The target is a MoaD/ThiS family protein from a Gammaproteobacteria bacterium, possibly one domain of it: MPRVEVPPRYRVPTGGEASIEVSAKTVRGCIEAVEDKYPGFQKLVFDSKGVQKLFVSFFINGEALARDEIETPLKQDDSLEIVAAIAGG

The starting binder is a nanobody: QVQLQESGGGLVQPGGSLRLSCAASGSTSNIFLTGWYRQAPGKQREQVATINDDGNTHYADSVKGRFTISRDNAKNTVYLQMNSLKPEDTAVYYCNALSFIDDDDYGESWGQGTQVTVSS

In silico complex, binder last:
């Protein structure tokens, strides 16, 4: 199962859990699966229109994913890292 | 800005019940997640229960079936009904809310906490 690495700033909804294994096949699917377990999580990642937030980036196995490629397939042992950048930070 | 005020804590015997309230004020229409967390002396703070703006809930395994989180939107208040209380539920209970600041950022507010003590 792919693993979602949650940035520290996003861990209040996940109860402090930093790494969550999910049953999903795409980047979007991984975020939806975390949301199913921890309601409210996806609102940190996507805006009200379902678009990836400006300061949110995804990395698959350490390589950055271009914006709007959230349907990118994931392999069974892939690591999806969510990075939340803020101005000045 | 969102301010949170907890109430309803107290001393109760094992097997008893308490209902905690978390009243929100300020920019409450932007809240998308509210939750209860607790911290016992010498322990890390742990998530107890959460409710999102669609009414979907999550519970820690240790409280499932005994605690219920609910929301009254007319009062901007989130409740935690705690039944079948055990001594291990003794802790300071904190309310937390996440609210949108803008399209890309969110704010986090904590209450000051309310003590729940379960002892015979």
């Amino acid at each position: 199962m792919p693993r979602v690495e949650v940035p520290p700033r996003y861990r209040v909804p996940t109860g402090g859990e930093a790494s969550i294994e999910v049953s999903a096949k795409t980047v979007r699917g991984c975020i939806e699966a975390v949301e199913d377990k921890y309601p409210g999580f996806q609102k940190l990642v996507f805006d009200s229109k379902g678009v990836q937030k400006l300061f949110v980036s995804f990395f698959i196995n350490g390589e950055a994913l271009a914006r709007d490629e959230i349907e990118t397939p994931l392999k069974q042992d892939d690591s999806l890292e969510i990075v939340a950048a803020i101005a000045g930070g | 800005q969102v301010q949170l005020q907890e109430s309803g804590g107290g001393l109760v015997q094992p097997g008893g019940s308490l209902r905690l309230s978390c009243a929100a004020s300020g920019s409450t229409s932007n809240i998308f997640l509210t939750g209860w967390y607790r911290q016992a002396p010498g322990k890390q703070r742990e998530q107890v229960a959460t409710i999102n703006d669609d009414g979907n809930t999550h519970y820690a395994d240790s409280v499932k079936g005994r605690f219920t989180i609910s929301r009254d939107n007319a009062k901007n208040t989130v409740y935690l009904q705690m039944n079948s209380l055990k001594p291990e539920d003794t802790a300071v209970y904190y309310c937390n809310a996440l609210s949108f600041i803008d399209d890309d950022d969110y704010g986090e507010s904590w209450g000051q906490g309310t003590q729940v003590t379960v002892s015979s």

Numbering is sequential along each chain. Every structure and every shift in binding described here comes from computation, not experiment.

The site combines target loops around Pro13, Pro39 and Leu54 with helical Lys43 and Leu44. The nanobody's CDR1 loop lies against that helical pair, CDR2 covers Pro39, and CDR3 stretches from Tyr10 to Leu54. Mutated residues always belong to the binder, and their contact partners to the target.

The first step puts threonine in place of Asn56 and leucine in place of Asp104, and predicted binding is far weaker. Asn56 in CDR2 rests on target Pro39, while Asp104 in CDR3 touches Leu54 and Phe55 and hydrogen-bonds to the Leu54 backbone. The variant cannot be placed reliably, so either mutation could be responsible.

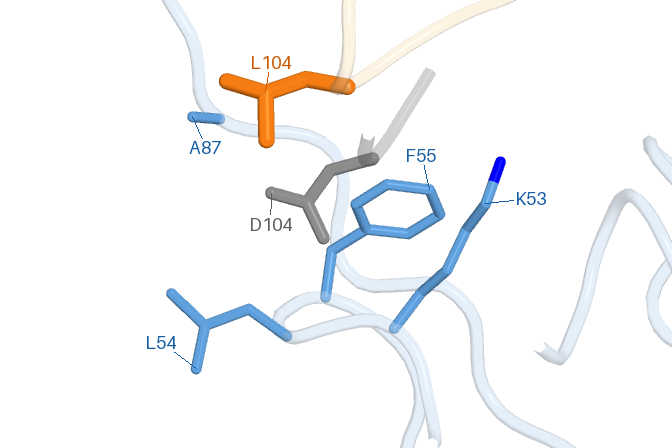
Leucine in place of Asp104 near target Leu54 and Phe55, with the old side chain gray, the new one orange and target residues blue. The close-ups each come from a single predicted structure, whose polar contacts are dashed; the discussion ignores those that don't recur across predictions.

With methionine in place of Leu33 and tryptophan in place of Asp104, the modelled interface deteriorates sharply. No dependable pose emerges. Methionine may disturb the packing of CDR1's Leu33 on target Pro13, or tryptophan may be too bulky. The starting design remains the running best.

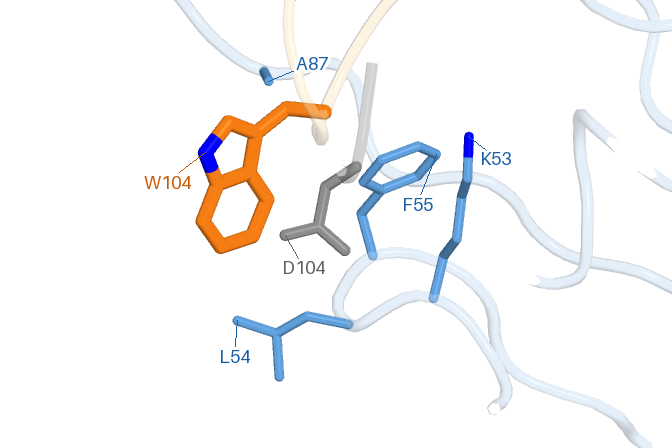
Tryptophan in place of Asp104, near target Leu54 and Phe55.

Phenylalanine in place of Tyr106 and asparagine in place of Glu108, both in CDR3, make predicted binding far stronger. Phe106 keeps tyrosine's packing on target Tyr10 and Leu44, adds packing on Arg9, and hydrogen-bonds to Arg9 through its own backbone. Binder Leu98 gains contact with Val12, which residue 108 only grazes before and after. A ring without a hydroxyl may suit this largely nonpolar patch, although removing the charge at 108 could also help. Both mutations are carried forward.

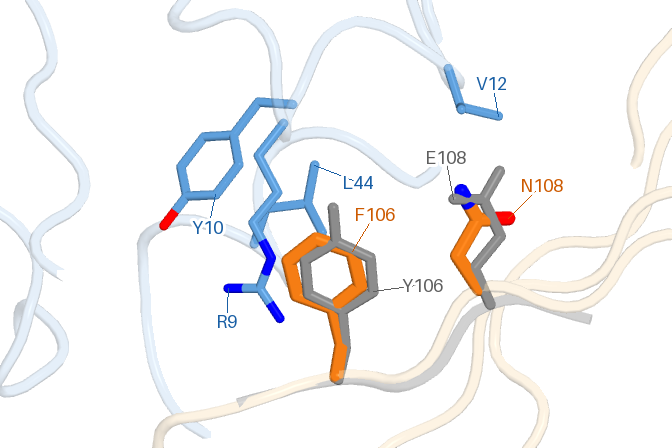
Phenylalanine in place of Tyr106 and asparagine in place of Glu108, with target Arg9, Tyr10, Val12 and Leu44.

Next come phenylalanine in place of Thr57 and lysine in place of Phe106, and the design is predicted to bind far worse. Its placement is uncertain. Since Thr57 in CDR2 hardly reaches target Pro39, the likelier cause is a charge replacing the ring against Tyr10 and Leu44.

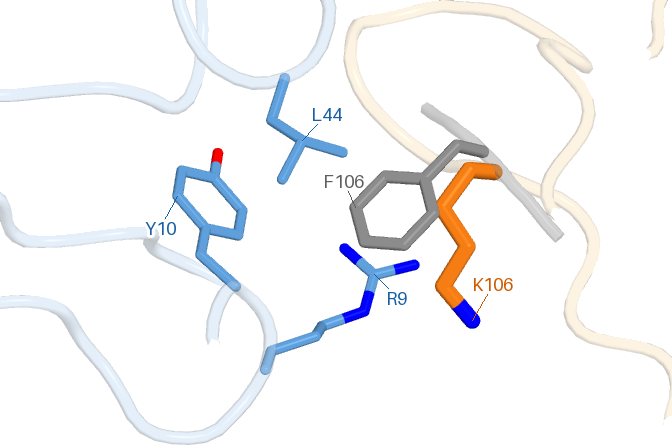
Lysine in place of Phe106, overlaid on the earlier pose beside target Arg9, Tyr10 and Leu44.

Aspartate in place of Asn52, arginine in place of Asp54 and leucine in place of Phe100 are together predicted to stabilize the complex. In CDR2, residue 52 stays on target Pro39, now near the like-charged Glu35, and residue 54 has no steady partner in either form. In CDR3, Leu100 only brushes Lys43, where phenylalanine packs, while binder Phe32 gains contact with Gly40. These contacts do not clearly explain the gain. The variant becomes the running best.

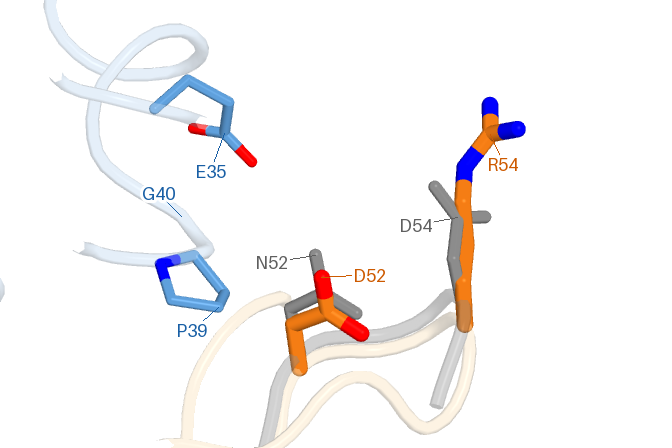
Aspartate in place of Asn52 and arginine in place of Asp54, with target Glu35, Pro39 and Gly40.

Glutamine in place of Phe32, with isoleucine in place of Asn56, leaves predicted binding much weaker. Phe32 in CDR1 covers target Gly40, Lys43 and Leu44, a surface that a flexible polar chain may fill poorly. However, the variant has no trustworthy pose, and Asn56 on Pro39 is also replaced.

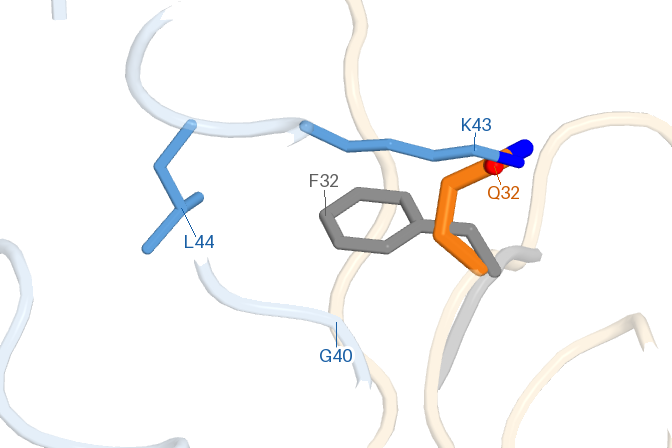
Glutamine in place of Phe32, overlaid on the earlier pose beside target Gly40, Lys43 and Leu44.

With serine in place of Asp52 and tyrosine in place of Asp104, predicted binding is about the same. Serine removes the charge near target Glu35 but loosens contact with Pro39. Tyrosine still lies on Leu54 and Phe55, without the backbone hydrogen bond. Gains and losses may cancel, and the running best stands.

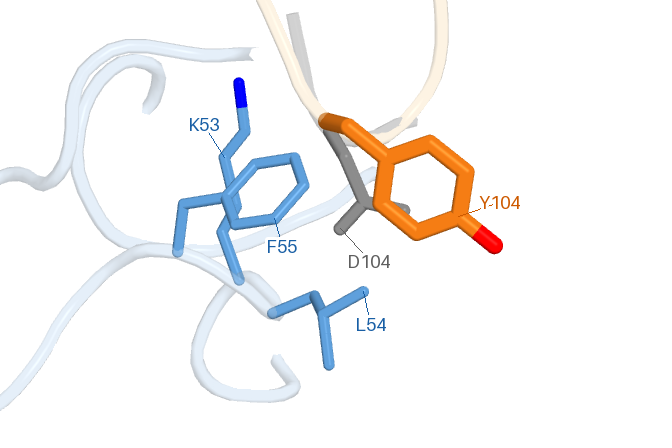
Tyrosine in place of Asp104, with target Lys53, Leu54 and Phe55.

The next step tries phenylalanine in place of Leu100 and tyrosine in place of Asp103, and the modelled interface deteriorates. Phe100 recovers packing on target Lys43, but binder Phe32 loses Gly40. Asp103 in CDR3, though close to the like-charged Asp47, hydrogen-bonds to Ser48, whereas tyrosine merely skims Asp47 and Lys53. That bond may be worth more than relief from repulsion.

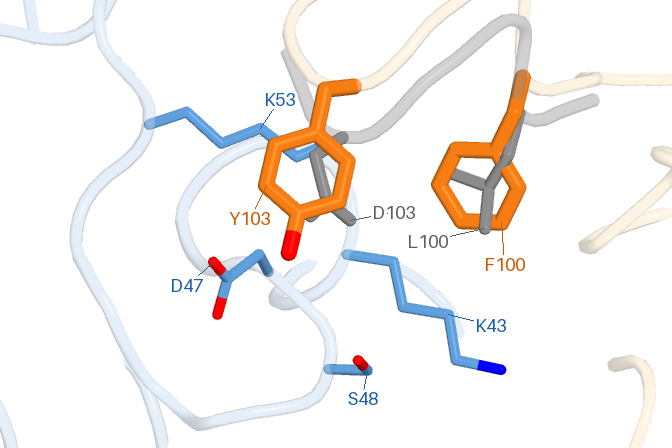
Tyrosine in place of Asp103 and phenylalanine in place of Leu100, with target Lys43, Asp47, Ser48 and Lys53.

Tryptophan in place of Phe32 and phenylalanine in place of Asp104 leave predicted binding essentially unchanged. Tryptophan preserves the old packing and adds a hydrogen bond to the backbone of target Gly40, which binder Leu33 now touches too. Phe104 sits on Leu54 and Phe55 but gives up aspartate's hydrogen bond. The pair is not kept.

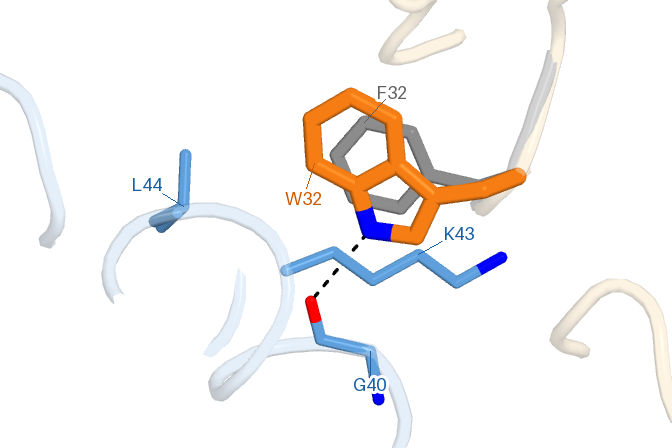
Tryptophan in place of Phe32, with target Gly40, Lys43 and Leu44.

When tryptophan in place of Phe32 is paired with glutamine in place of Asp104, the modelled interface improves. The same Gly40 contacts appear, and Gln104 lies against target Lys53 and Leu54 while keeping the bond to the Leu54 backbone. Only residue 104 differs from the preceding variant, so glutamine is favored over phenylalanine, plausibly because it can both pack and hydrogen-bond. Both mutations enter the running best.

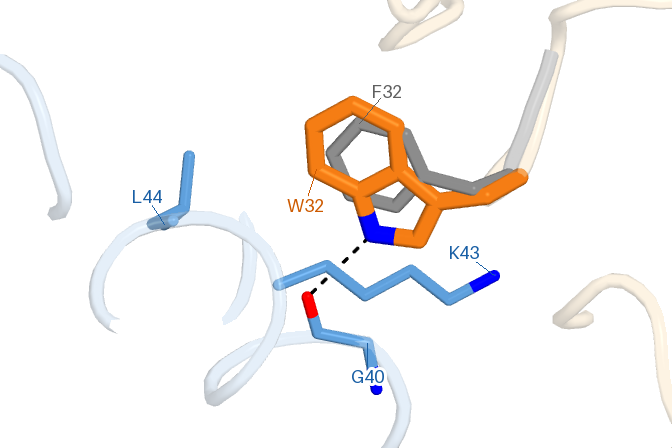
Tryptophan in place of Phe32, beside target Gly40, Lys43 and Leu44.

A design with tyrosine in place of both Leu33 and Asp105 is predicted to bind worse. Tyr33 keeps target Pro13 and trades Gly40 for packing and a hydrogen bond at Val12. Tyr105 in CDR3 spreads over Ala87, Gly88 and Gly89, where aspartate scarcely meets Ala87. Yet binder Leu98 loses Val12 and Phe106 loses Arg9, suggesting that the added bulk displaces useful packing.

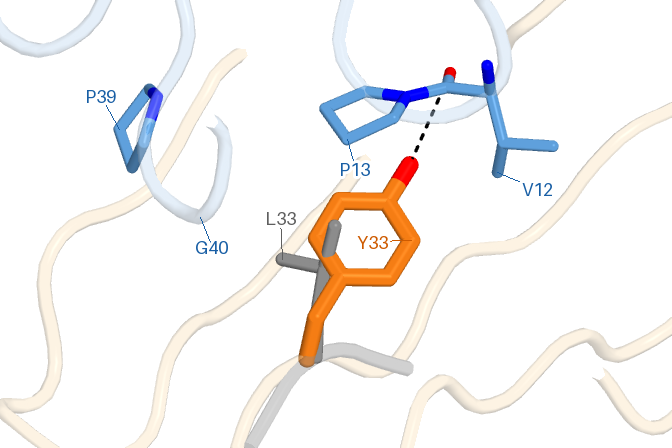
Tyrosine in place of Leu33, with target Val12, Pro13, Pro39 and Gly40.

Valine in place of Leu98, arginine in place of Asp103 and glutamate in place of Phe106 are predicted to destabilize the complex severely. The original CDR3 residues hold target Val12 and Pro13, Ser48, and the Tyr10 patch, respectively. Burying glutamate's charge is probably costly, but with three mutations and no reliable pose the cause stays open.

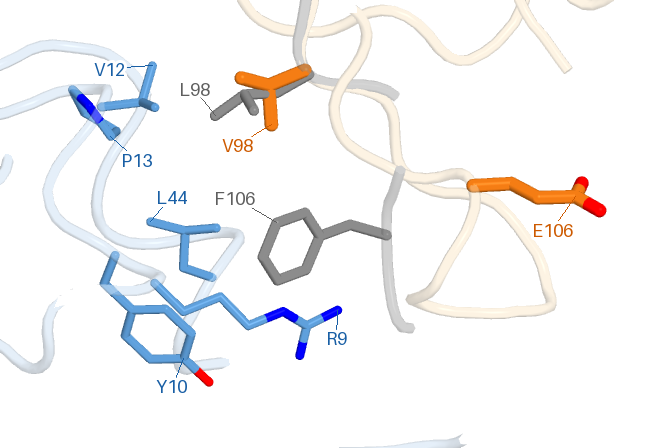
Valine in place of Leu98 and glutamate in place of Phe106, overlaid on the earlier pose near target Tyr10, Val12, Pro13 and Leu44.

With asparagine in place of Leu33 and phenylalanine in place of Leu100, predicted binding is weaker. Asn33 exchanges packing on target Pro13 and Gly40 for a hydrogen bond to the Pro39 backbone, and binder Leu98 loses Val12. Phe100 reaches Lys43, where leucine now makes no lasting contact, but this apparently cannot repay the lost nonpolar packing.

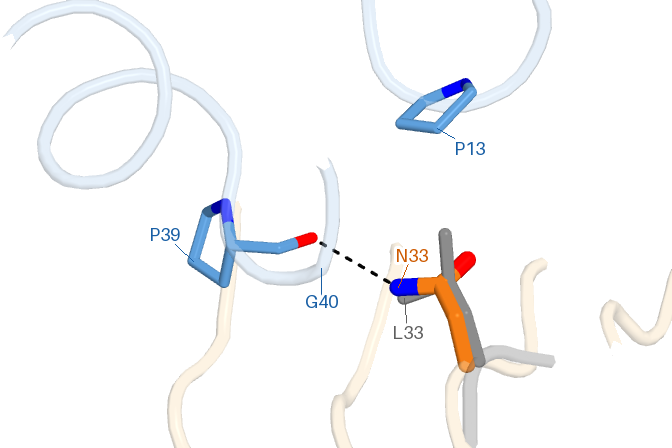
Asparagine in place of Leu33, with target Pro13, Pro39 and Gly40.

Methionine in place of Leu33, histidine in place of Asp52 and serine in place of Phe106 make the modelled interface deteriorate greatly. The binder finds no convincing position. Serine is probably too small and polar to replace the ring on target Tyr10 and Leu44, though the mutations facing Pro13 and Pro39 may contribute.

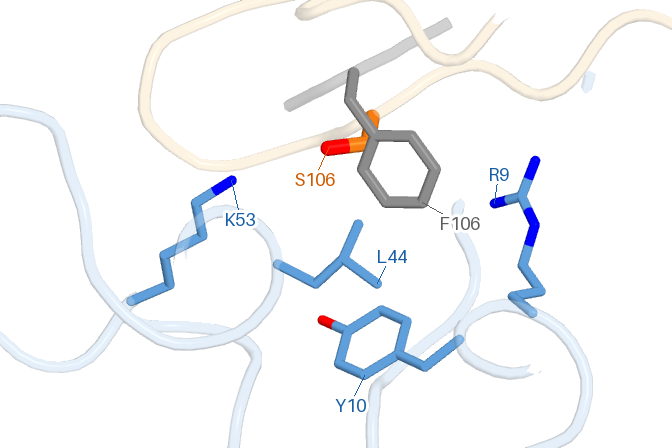
Serine in place of Phe106, with target Arg9, Tyr10 and Leu44.

Leucine in place of Asn96 and tyrosine in place of Asp105 give weaker predicted binding. Both turn glancing CDR3 contacts into packing, Leu96 on target Val12 and Tyr105 on Phe55, Ala87 and Gly88. Meanwhile binder Leu33, Tyr37 and Phe106 lose packing on Gly40, Val12 and Arg9, respectively. Again, new contacts seem to cost more valuable ones.

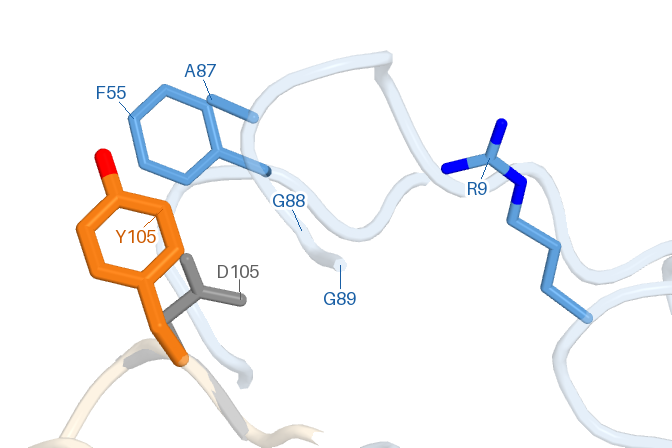
Tyrosine in place of Asp105, with target Arg9, Phe55, Ala87 and Gly88.

With serine in place of Thr57 and aspartate in place of Phe106, the nanobody is predicted to bind far worse. No pose is secure. The mutation at 57 is conservative and at the fringe of target Pro39, so suspicion falls on the short carboxylate replacing the ring beside Tyr10 and Leu44.

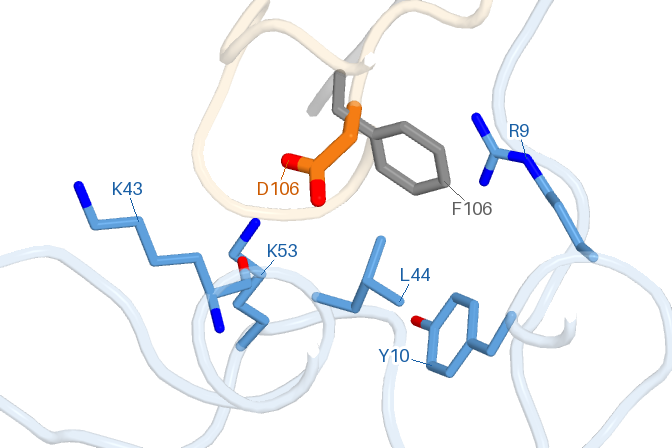
Aspartate in place of Phe106, overlaid on the earlier pose near target Arg9, Tyr10 and Leu44.

Aspartate in place of Ser29 and phenylalanine in place of Trp32 leave the modelled interface about as good as before. Residue 29 in CDR1 has no stable contact either way. Phe32 retains packing on target Gly40, Lys43 and Leu44 without the hydrogen bond, and binder Leu33 loses Gly40. This suggests that aromatic coverage matters more than the extra bond. Neither mutation is kept.

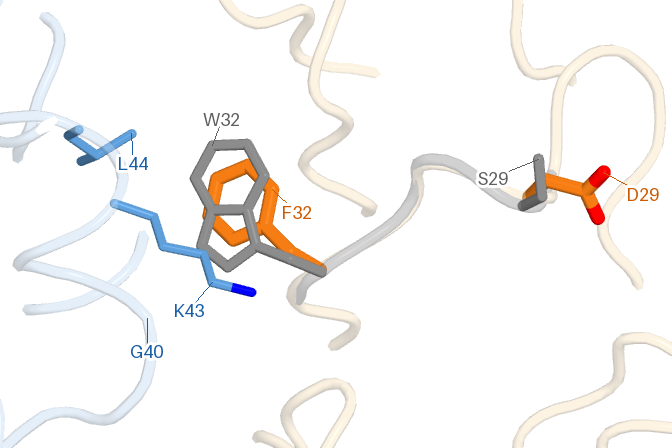
Phenylalanine in place of Trp32 and aspartate in place of Ser29, with target Gly40, Lys43 and Leu44.

The best design overall, predicted to bind far better than the start, carries Trp32, Asp52, Arg54, Leu100, Gln104, Phe106 and Asn108: QVQLQESGGGLVQPGGSLRLSCAASGSTSNIWLTGWYRQAPGKQREQVATIDDRGNTHYADSVKGRFTISRDNAKNTVYLQMNSLKPEDTAVYYCNALSLIDDQDFGNSWGQGTQVTVSS

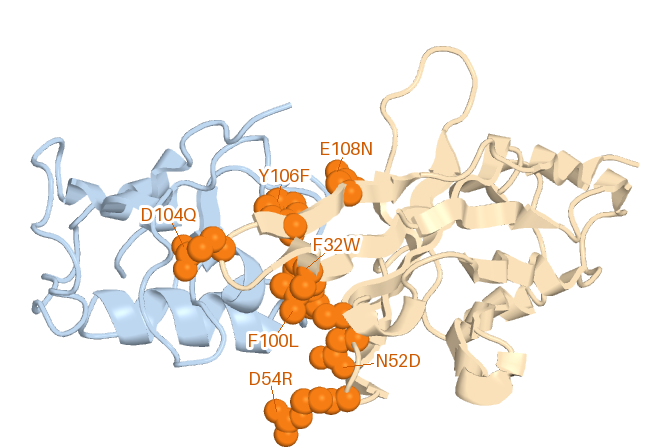
The final complex, with the target pale blue, the binder pale orange and side chains that differ from the start as orange spheres.

Against this target, the predictions favor two aromatic anchors on the binder: phenylalanine at 106 on target Arg9, Tyr10 and Leu44, and tryptophan or phenylalanine at 32 on Gly40, Lys43 and Leu44. Leucines at 33 and 98 suit the nonpolar loop around target Val12 and Pro13, whose backbone is held by binder framework residues Tyr37 and Gln47. The favored design also has polar side chains with definite partners: binder Gln104 on the Leu54 backbone, Asp103 on Ser48, Asp53 in a salt bridge with Lys43, and Asn56 against Pro39.

The predictions disfavor charged or small polar residues at 106, replacement of Leu33 or Asn56, a return to phenylalanine at 100, and bulk such as tyrosine at 105 that comes with lost packing elsewhere. Because the mutations arrive in groups, these preferences for single positions remain inferences.